Sequence changes in a minibinder against a bacterial pyridoxamine 5'-phosphate oxidase N-terminal domain-containing protein

The starting design is a helical binder of 78 residues that lays its second and third helices against the target.

Starting design: GLSVEEVFKIIAAVAKIGPENVSTEALEKILDILAAAAKELMKSDDDEDQAKYDQIMAFIMKIAKELEEREEEEEHHH

Target, a bacterial pyridoxamine 5'-phosphate oxidase N-terminal domain-containing protein: MDEVYKFLKENPVFYVATMDGDQPRVRPFGVVALFEDRLYLQTGNIKNVYKQMMKNPKIELCTMSKDGTSWLRVAAEVVHDGRIEARRRMLEENPVLKKLYAEDDGVGEVLWLKNAEATFYSFTEAPRTVKF

Backbone model:
Amino acid sequence: MDEVYKFLKENPVFYVATMDGDQPRVRPFGVVALFEDRLYLQTGNIKNVYKQMMKNPKIELCTMSKDGTSWLRVAAEVVHDGRIEARRRMLEENPVLKKLYAEDDGVGEVLWLKNAEATFYSFTEAPRTVKF
Amino acid sequence: GLSVEEVFKIIAAVAKIGPENVSTEALEKILDILAAAAKELMKSDDDEDQAKYDQIMAFIMKIAKELEEREEEEEHHH
Repeated sequence: MDEVYKFLKENPVFYVATMDGDQPRVRPFGVVALFEDRLYLQTGNIKNVYKQMMKNPKIELCTMSKDGTSWLRVAAEVVHDGRIEARRRMLEENPVLKKLYAEDDGVGEVLWLKNAEATFYSFTEAPRTVKF
Repeated sequence: GLSVEEVFKIIAAVAKIGPENVSTEALEKILDILAAAAKELMKSDDDEDQAKYDQIMAFIMKIAKELEEREEEEEHHH
């Protein structure tokens, strides 16, 4: 998990795929946090992506390293966490979010990755998988 | 504040120069401008506005990462 977190922090734009019924949808995300040995994402509750996640929690995310020589794929289920301490941790780890969100604004939602399977790809090494 | 079109012109200009070639003071001011626009867009359930929010937020995170790297480099005195 720590290696996945580090890769996402180093490459702050990653793309999250969700299902809208039988139609895949994809968009950029930018923030992650570690809390209680879990990897958290954040979105707003009015967003289509949030509604899609609530109906079908299976997601996949993908990003490429800055130099384009490696990339990461993570398949998981999202789990909503309604606790204020989880929202607070997201803001603490991503202070720039405080310009838009507050821990008690009724808008920001955080979700952690359950049953995650991460695969690291590069031009120089065989793909390797970690689970968490 | 600025319109979303004006905000996108700022993003395009910074992206062309490269955020690493823009002063820290300018990047911090740009963050405030982008955040204000994103905050208005996050109130909308319109598909176009959600897409604009996603584009702006992605660039905010790129700028935030650049500023974070500069703080780390200050430990090495350059």

The binder's second helix lies along target Val96, Lys99 and Leu100. The following loop and the start of the third helix meet target Ile46, Lys47 and Asn48, and the rest of that helix crosses a largely nonpolar surface that includes Val13, Pro28 and Val31. All structures and effects here come from computational prediction, not from measurement. Mutations are always in the binder, and each variant is built from and compared with the reference, the best design up to that point.

1. Once L31S, D45E and E69L are made, the binder is predicted to grip the target about as tightly as the reference does. Ser31 trades packing against target Val96 and Lys99 for a hydrogen bond to Lys99, and Glu45 only grazes target Ile46, where aspartate packed. Leu69 removes a negative charge near target Glu10, so losses and gains may cancel. The starting design remains the reference.

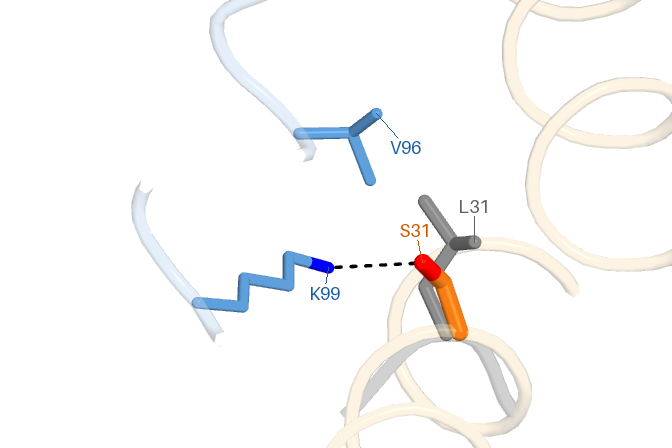
L31S beside target Val96 and Lys99, with the old side chain gray, the new one orange and target residues blue. Dashes in these pictures mark polar contacts in a single prediction; the discussion ignores those that don't recur across predictions.

2. Predicted affinity for the M42K, Y53F, K62L variant stays about the same. Met42 packs against target Leu100, Tyr101 and Val107; lysine keeps the Tyr101 contact, hydrogen-bonds to the Leu100 backbone and forms a salt bridge with Asp105. Phe53 lacks the hydroxyl that bonded to target Tyr101 and rests on Leu100 instead. Leu62 meets target Val13 as lysine did. The reference is unchanged.

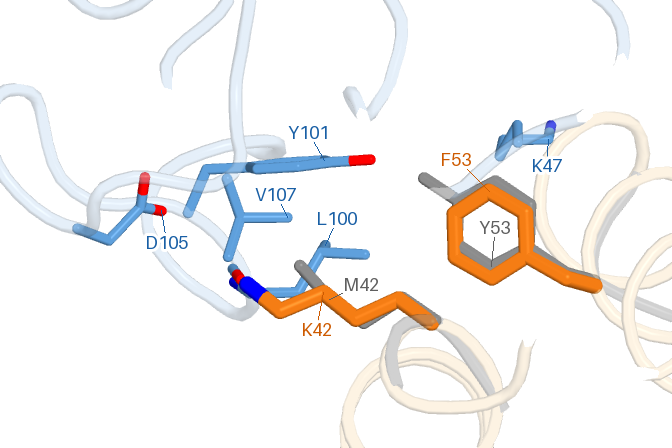
M42K and Y53F with target Lys47, Leu100, Tyr101, Asp105 and Val107.

3. Here K9Q, K29Q and K62L are examined. Modelled binding is essentially unaffected. Binder positions 9 and 29 make no lasting contact with the target before or after, and Leu62 again takes over the contact with target Val13. The nonpolar stem of lysine may already serve there much as leucine does. None of these mutations is kept.

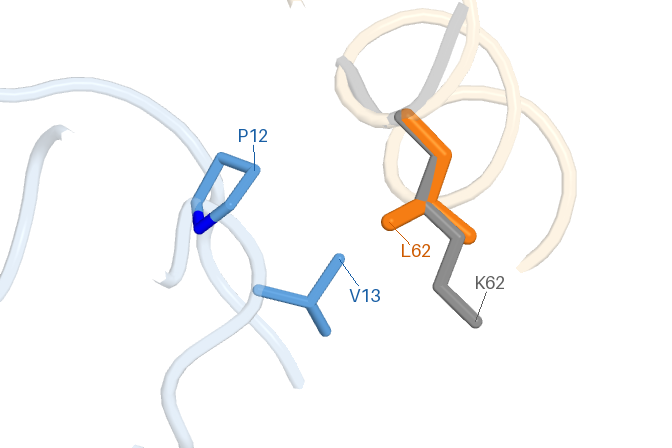
K62L beside target Pro12 and Val13.

4. The S44W, M61Y, A64L variant is predicted to be a weaker binder than the reference, and is discarded. Trp44, like serine, scarcely reaches target Ile46. Tyr61 gains target Phe29 but loses Val96, while Leu64 stays on Val96. Binder Leu31 also loses Val96, and Ala35 and Ala38 lose Leu100, suggesting that the added bulk displaces the second helix.

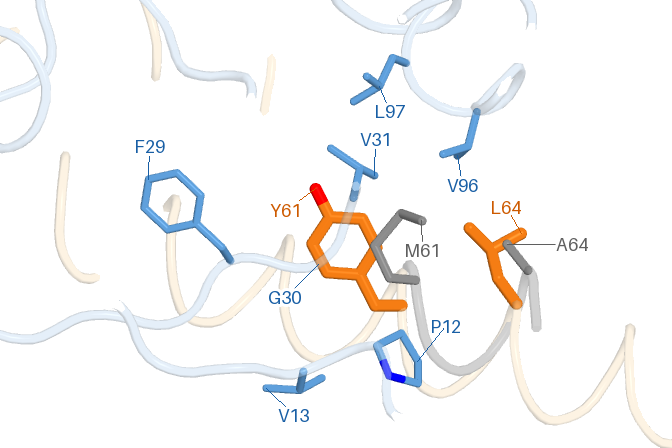
M61Y and A64L with target Pro12, Val13, Phe29, Gly30, Val31, Val96 and Leu97.

5. Once K52D, Y53F and A64V are made, the computed interaction is strengthened. Asp52, like lysine, makes no lasting target contact. Phe53 exchanges the hydrogen bond to target Tyr101 for packing on Leu100, and Val64 offers target Val96 more nonpolar surface than alanine. This may outweigh contacts lost by binder Leu31 and Ala35, although Y53F brought no gain in variant 2 and no single mutation can be credited. This variant becomes the reference.

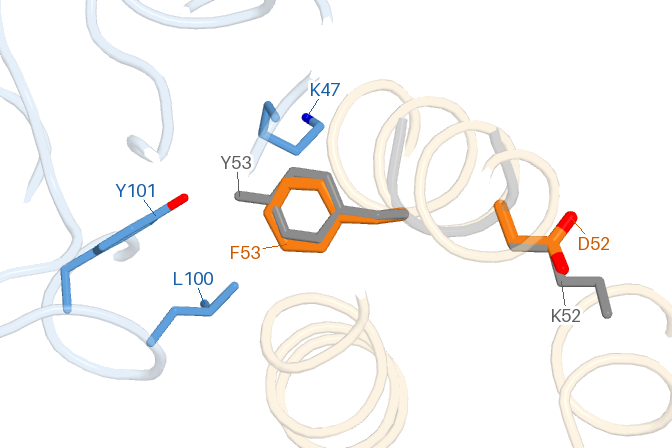
Y53F and K52D with target Lys47, Leu100 and Tyr101.

6. Once L31I, K43T and K62L are made, the binder is expected to hold the target more tightly than the reference does. Ile31 packs against target Lys99, a contact that Leu31 had lost. Thr43 only brushes target Ile46 and Val107, and Leu62 remains on Val13. Because K62L gave no gain in earlier combinations, the restored contact at 31 is a plausible contributor. All three mutations pass into the new reference.

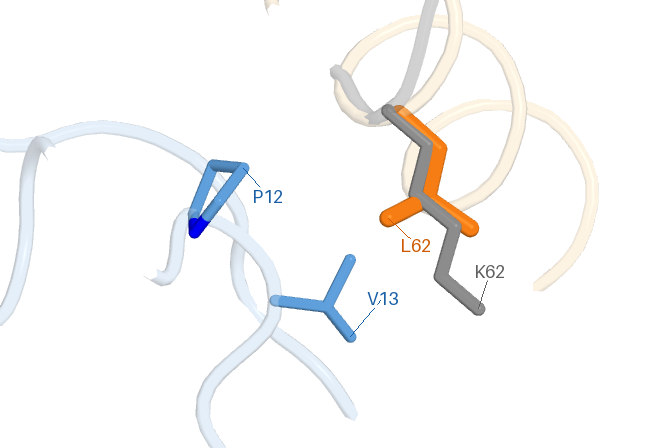
K62L beside target Pro12 and Val13.

7. Predicted affinity for the M42K, D45E, F53V variant goes down. Lys42 again reaches target Asp105, and Glu45 again loosens the contact with Ile46. Valine at 53 no longer reaches target Leu100, and binder Met61 loses Val96. The first two mutations were tolerated in other combinations, so loss of the aromatic ring is the likeliest cause. The reference stands.

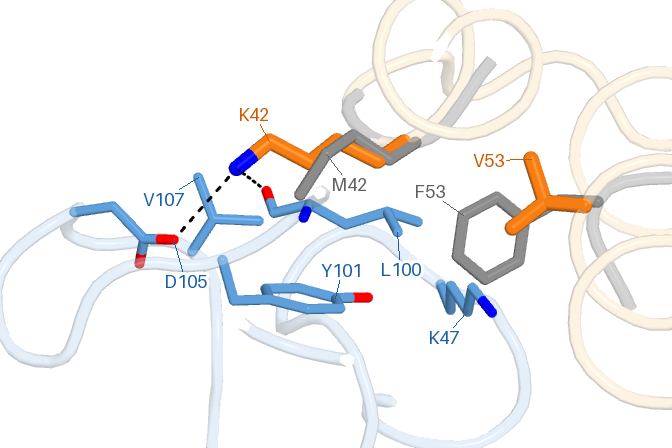
M42K and F53V with target Lys47, Leu100, Tyr101, Asp105 and Val107.

8. Here S3T, V22I and M42K are examined. Computed binding is about the same as for the reference, which is retained. Binder loop positions 3 and 22 stay clear of the target. Lys42 preserves methionine's packing on target Leu100, Tyr101 and Val107 and adds the backbone hydrogen bond and Asp105 salt bridge. These polar bonds may only repay the cost of taking a charge out of water.

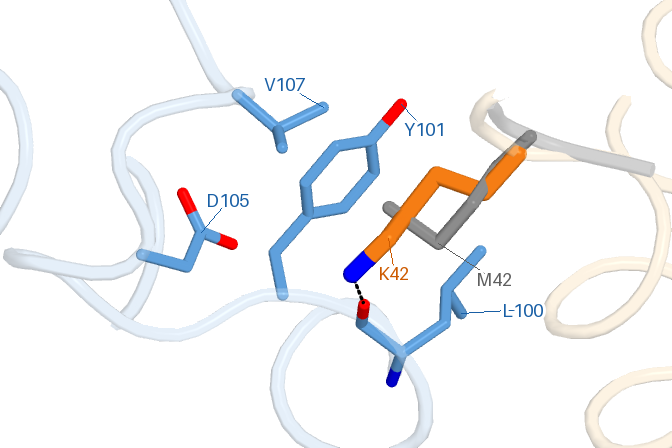
M42K with target Leu100, Tyr101, Asp105 and Val107.

9. The Q50Y, D54V, A58E variant is predicted to be by far the weaker binder, and is rejected. No reliable bound arrangement emerges, so only the old contacts can be read. Gln50 hydrogen-bonds to the target backbone at Ile46 and Asn48, Asp54 pairs with Lys47, and Ala58 sits against Val13 and Pro28. Removing those polar bonds while placing a charge on a nonpolar patch could explain the loss.

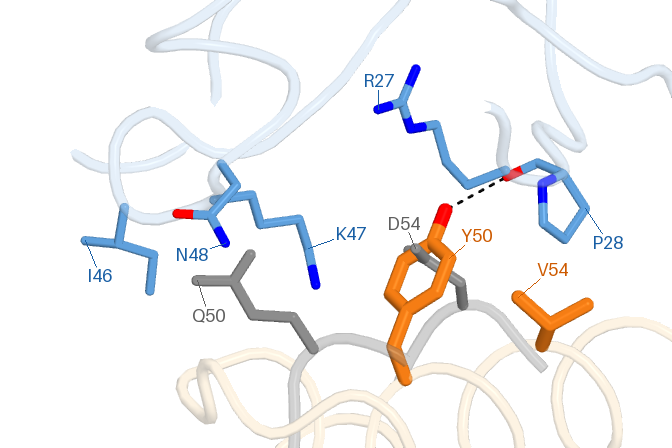
Q50Y and D54V with target Arg27, Pro28, Ile46, Lys47 and Asn48.

10. Once M42K, A51S and E69D are made, the modelled interaction stays near that of the reference, which is kept. Binder positions 51 and 69 have no lasting target contact in either form. Lys42 bonds to the target's Leu100 backbone and Asp105 but gives up Val107. Once again, a new salt bridge brings no net advantage over methionine.

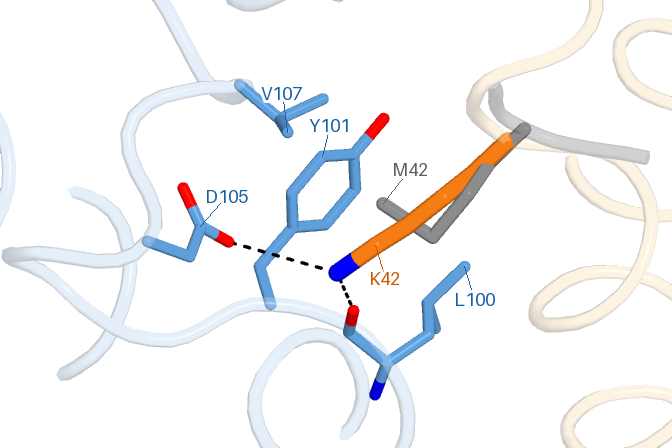
M42K with target Leu100, Tyr101, Asp105 and Val107.

11. Once T43I, M57F and E69D are made, the binder is expected to grip about as tightly as the reference. Ile43 packs on target Ile46, which threonine only brushed, and Asp69 stays out of contact. Phe57 extends from target Leu100 to Gly30, Val31 and Leu97. This nonpolar surface evidently accommodates a ring, but the wider contact yields no gain, and the mutations are dropped.

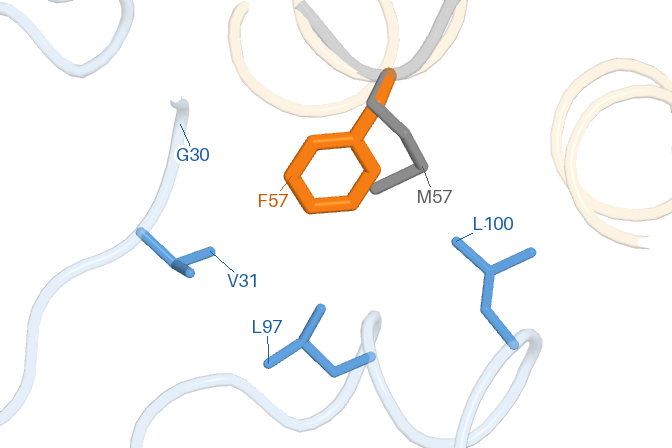
M57F with target Gly30, Val31, Leu97 and Leu100.

12. Predicted affinity for the K39L, Q50E, M57R variant falls steeply. The complex cannot be modelled with confidence, and the reference stands. Lys39 had little target contact to lose. Glutamate at 50 lacks glutamine's ability to donate hydrogen bonds to the target backbone, and Arg57 introduces a charge where methionine lay against target Leu100. Either could be responsible.

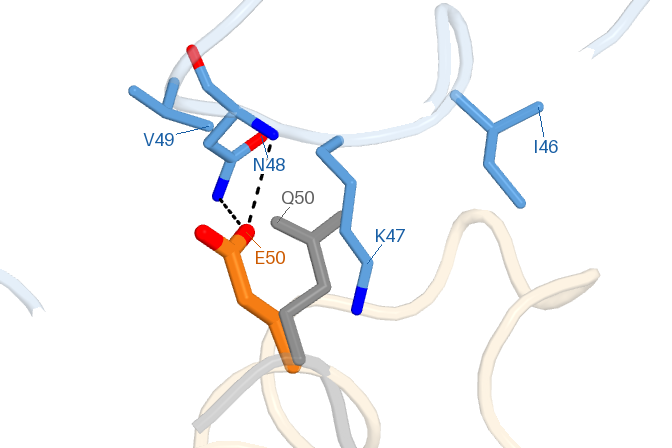
Q50E with target Ile46, Lys47, Asn48 and Val49.

13. Here I31Y, S44W and E69I are examined. Predicted binding is greatly diminished, and the variant is set aside. Tyr31 touches target Val96 as well as Lys99, Trp44 barely reaches Ile46, and Ile69 makes no lasting contact. These contacts do not explain the loss. S44W also appeared in variant 4, which makes it suspect, but it is never tested alone.

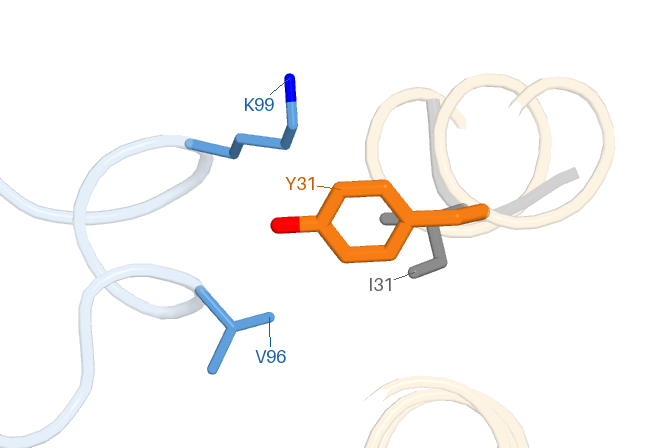
I31Y beside target Val96 and Lys99.

14. The A38G, D47S, M61F variant is computed to be neither stronger nor weaker than the reference, and does not replace it. Gly38, like alanine, just grazes target Leu100, and Ser47 preserves the hydrogen bond to target Asn48. Phe61 keeps methionine's contacts with target Gly30, Val31 and Val96 and adds Phe29 and Leu97. Ring size alone therefore seems unlikely to explain the loss with Tyr61 in variant 4.

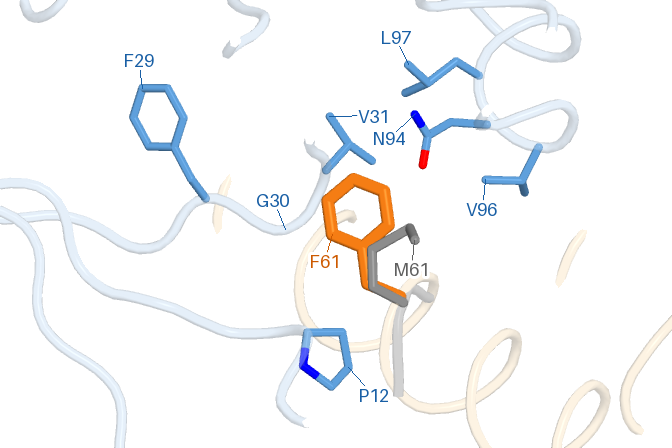
M61F with target Pro12, Phe29, Gly30, Val31, Asn94, Val96 and Leu97.

15. Once A35E, M57I and L62W are made, the predicted interaction is severely undermined. Glu35 packs against target Lys99 without forming a salt bridge, and binder Ile31 loses that residue. Branched Ile57 scarcely reaches target Leu100, and Trp62 loses Val13. Poorer packing along both helices is the probable cause. The reference is retained.

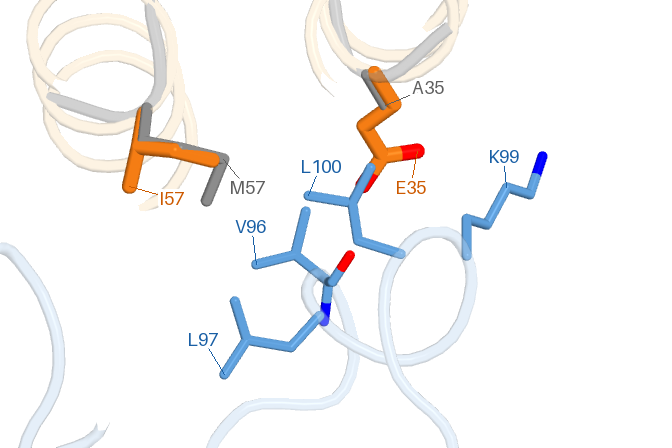
A35E and M57I with target Val96, Leu97, Lys99 and Leu100.

16. Once A38I, T43L and D54E are made, the binder is predicted to grip more loosely than the reference. Ile38 now packs on target Leu100, and Leu43 on Ile46 and Val107. The longer Glu54 still lies against target Arg27 and Pro28 but loses the salt bridge to Lys47. That loss may outweigh the added packing, although crowding by the larger residues cannot be excluded. The mutations are not kept.

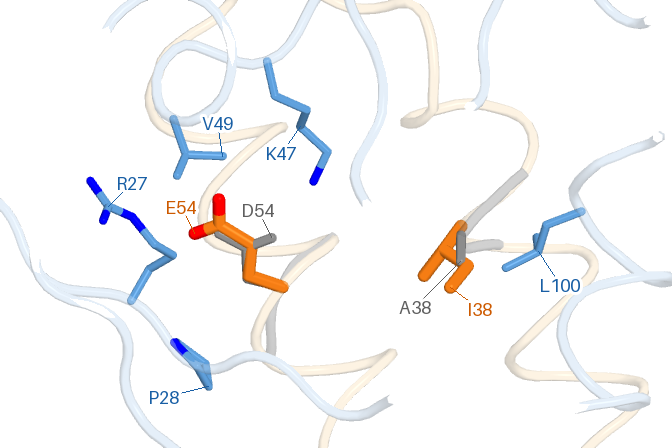
D54E and A38I with target Arg27, Pro28, Lys47, Val49 and Leu100.

The best design overall is variant 6, which carries L31I, K43T, K52D, Y53F, K62L and A64V. It is predicted to bind better than the starting design, with a confidently modelled interface.

Final design: GLSVEEVFKIIAAVAKIGPENVSTEALEKIIDILAAAAKELMTSDDDEDQADFDQIMAFIMLIVKELEEREEEEEHHH

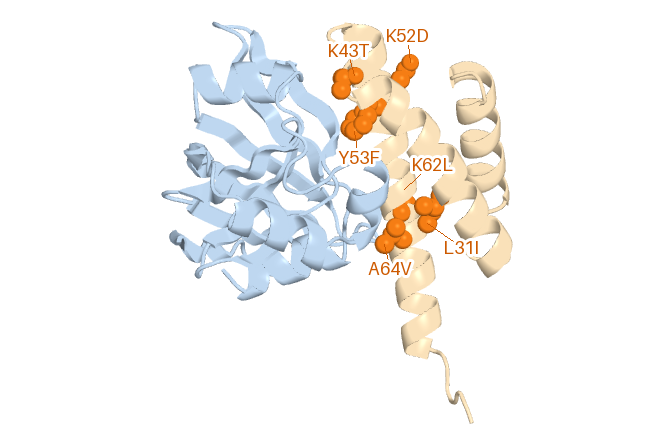
The final complex, with the target pale blue, the binder pale orange and side chains that differ from the start as orange spheres.

Against this target, the predictions favor nonpolar packing flanked by precisely placed polar groups. Target Leu100 is best met by Phe53, with methionine or phenylalanine at binder position 57 and methionine or lysine at 42. Target Val96 is covered by Ile60, Val64 and methionine or phenylalanine at 61, and target Val13 by a small Ala58 and Leu62. Binder Ile31 and Asp32 address the stem and the charge of target Lys99. At the target's Ile46 to Asn48 segment, the favored binder residues are Gln50 for backbone hydrogen bonds, Asp54 for the salt bridge, and aspartate or serine at 47.

The predictions disfavor combinations that replace Gln50 or Asp54, put a charge at 57 or 58, shorten 53 to valine, or place isoleucine at 57, tyrosine at 31 or tryptophan at 44 or 62. Because these mutations were made in groups, each warning is an inference.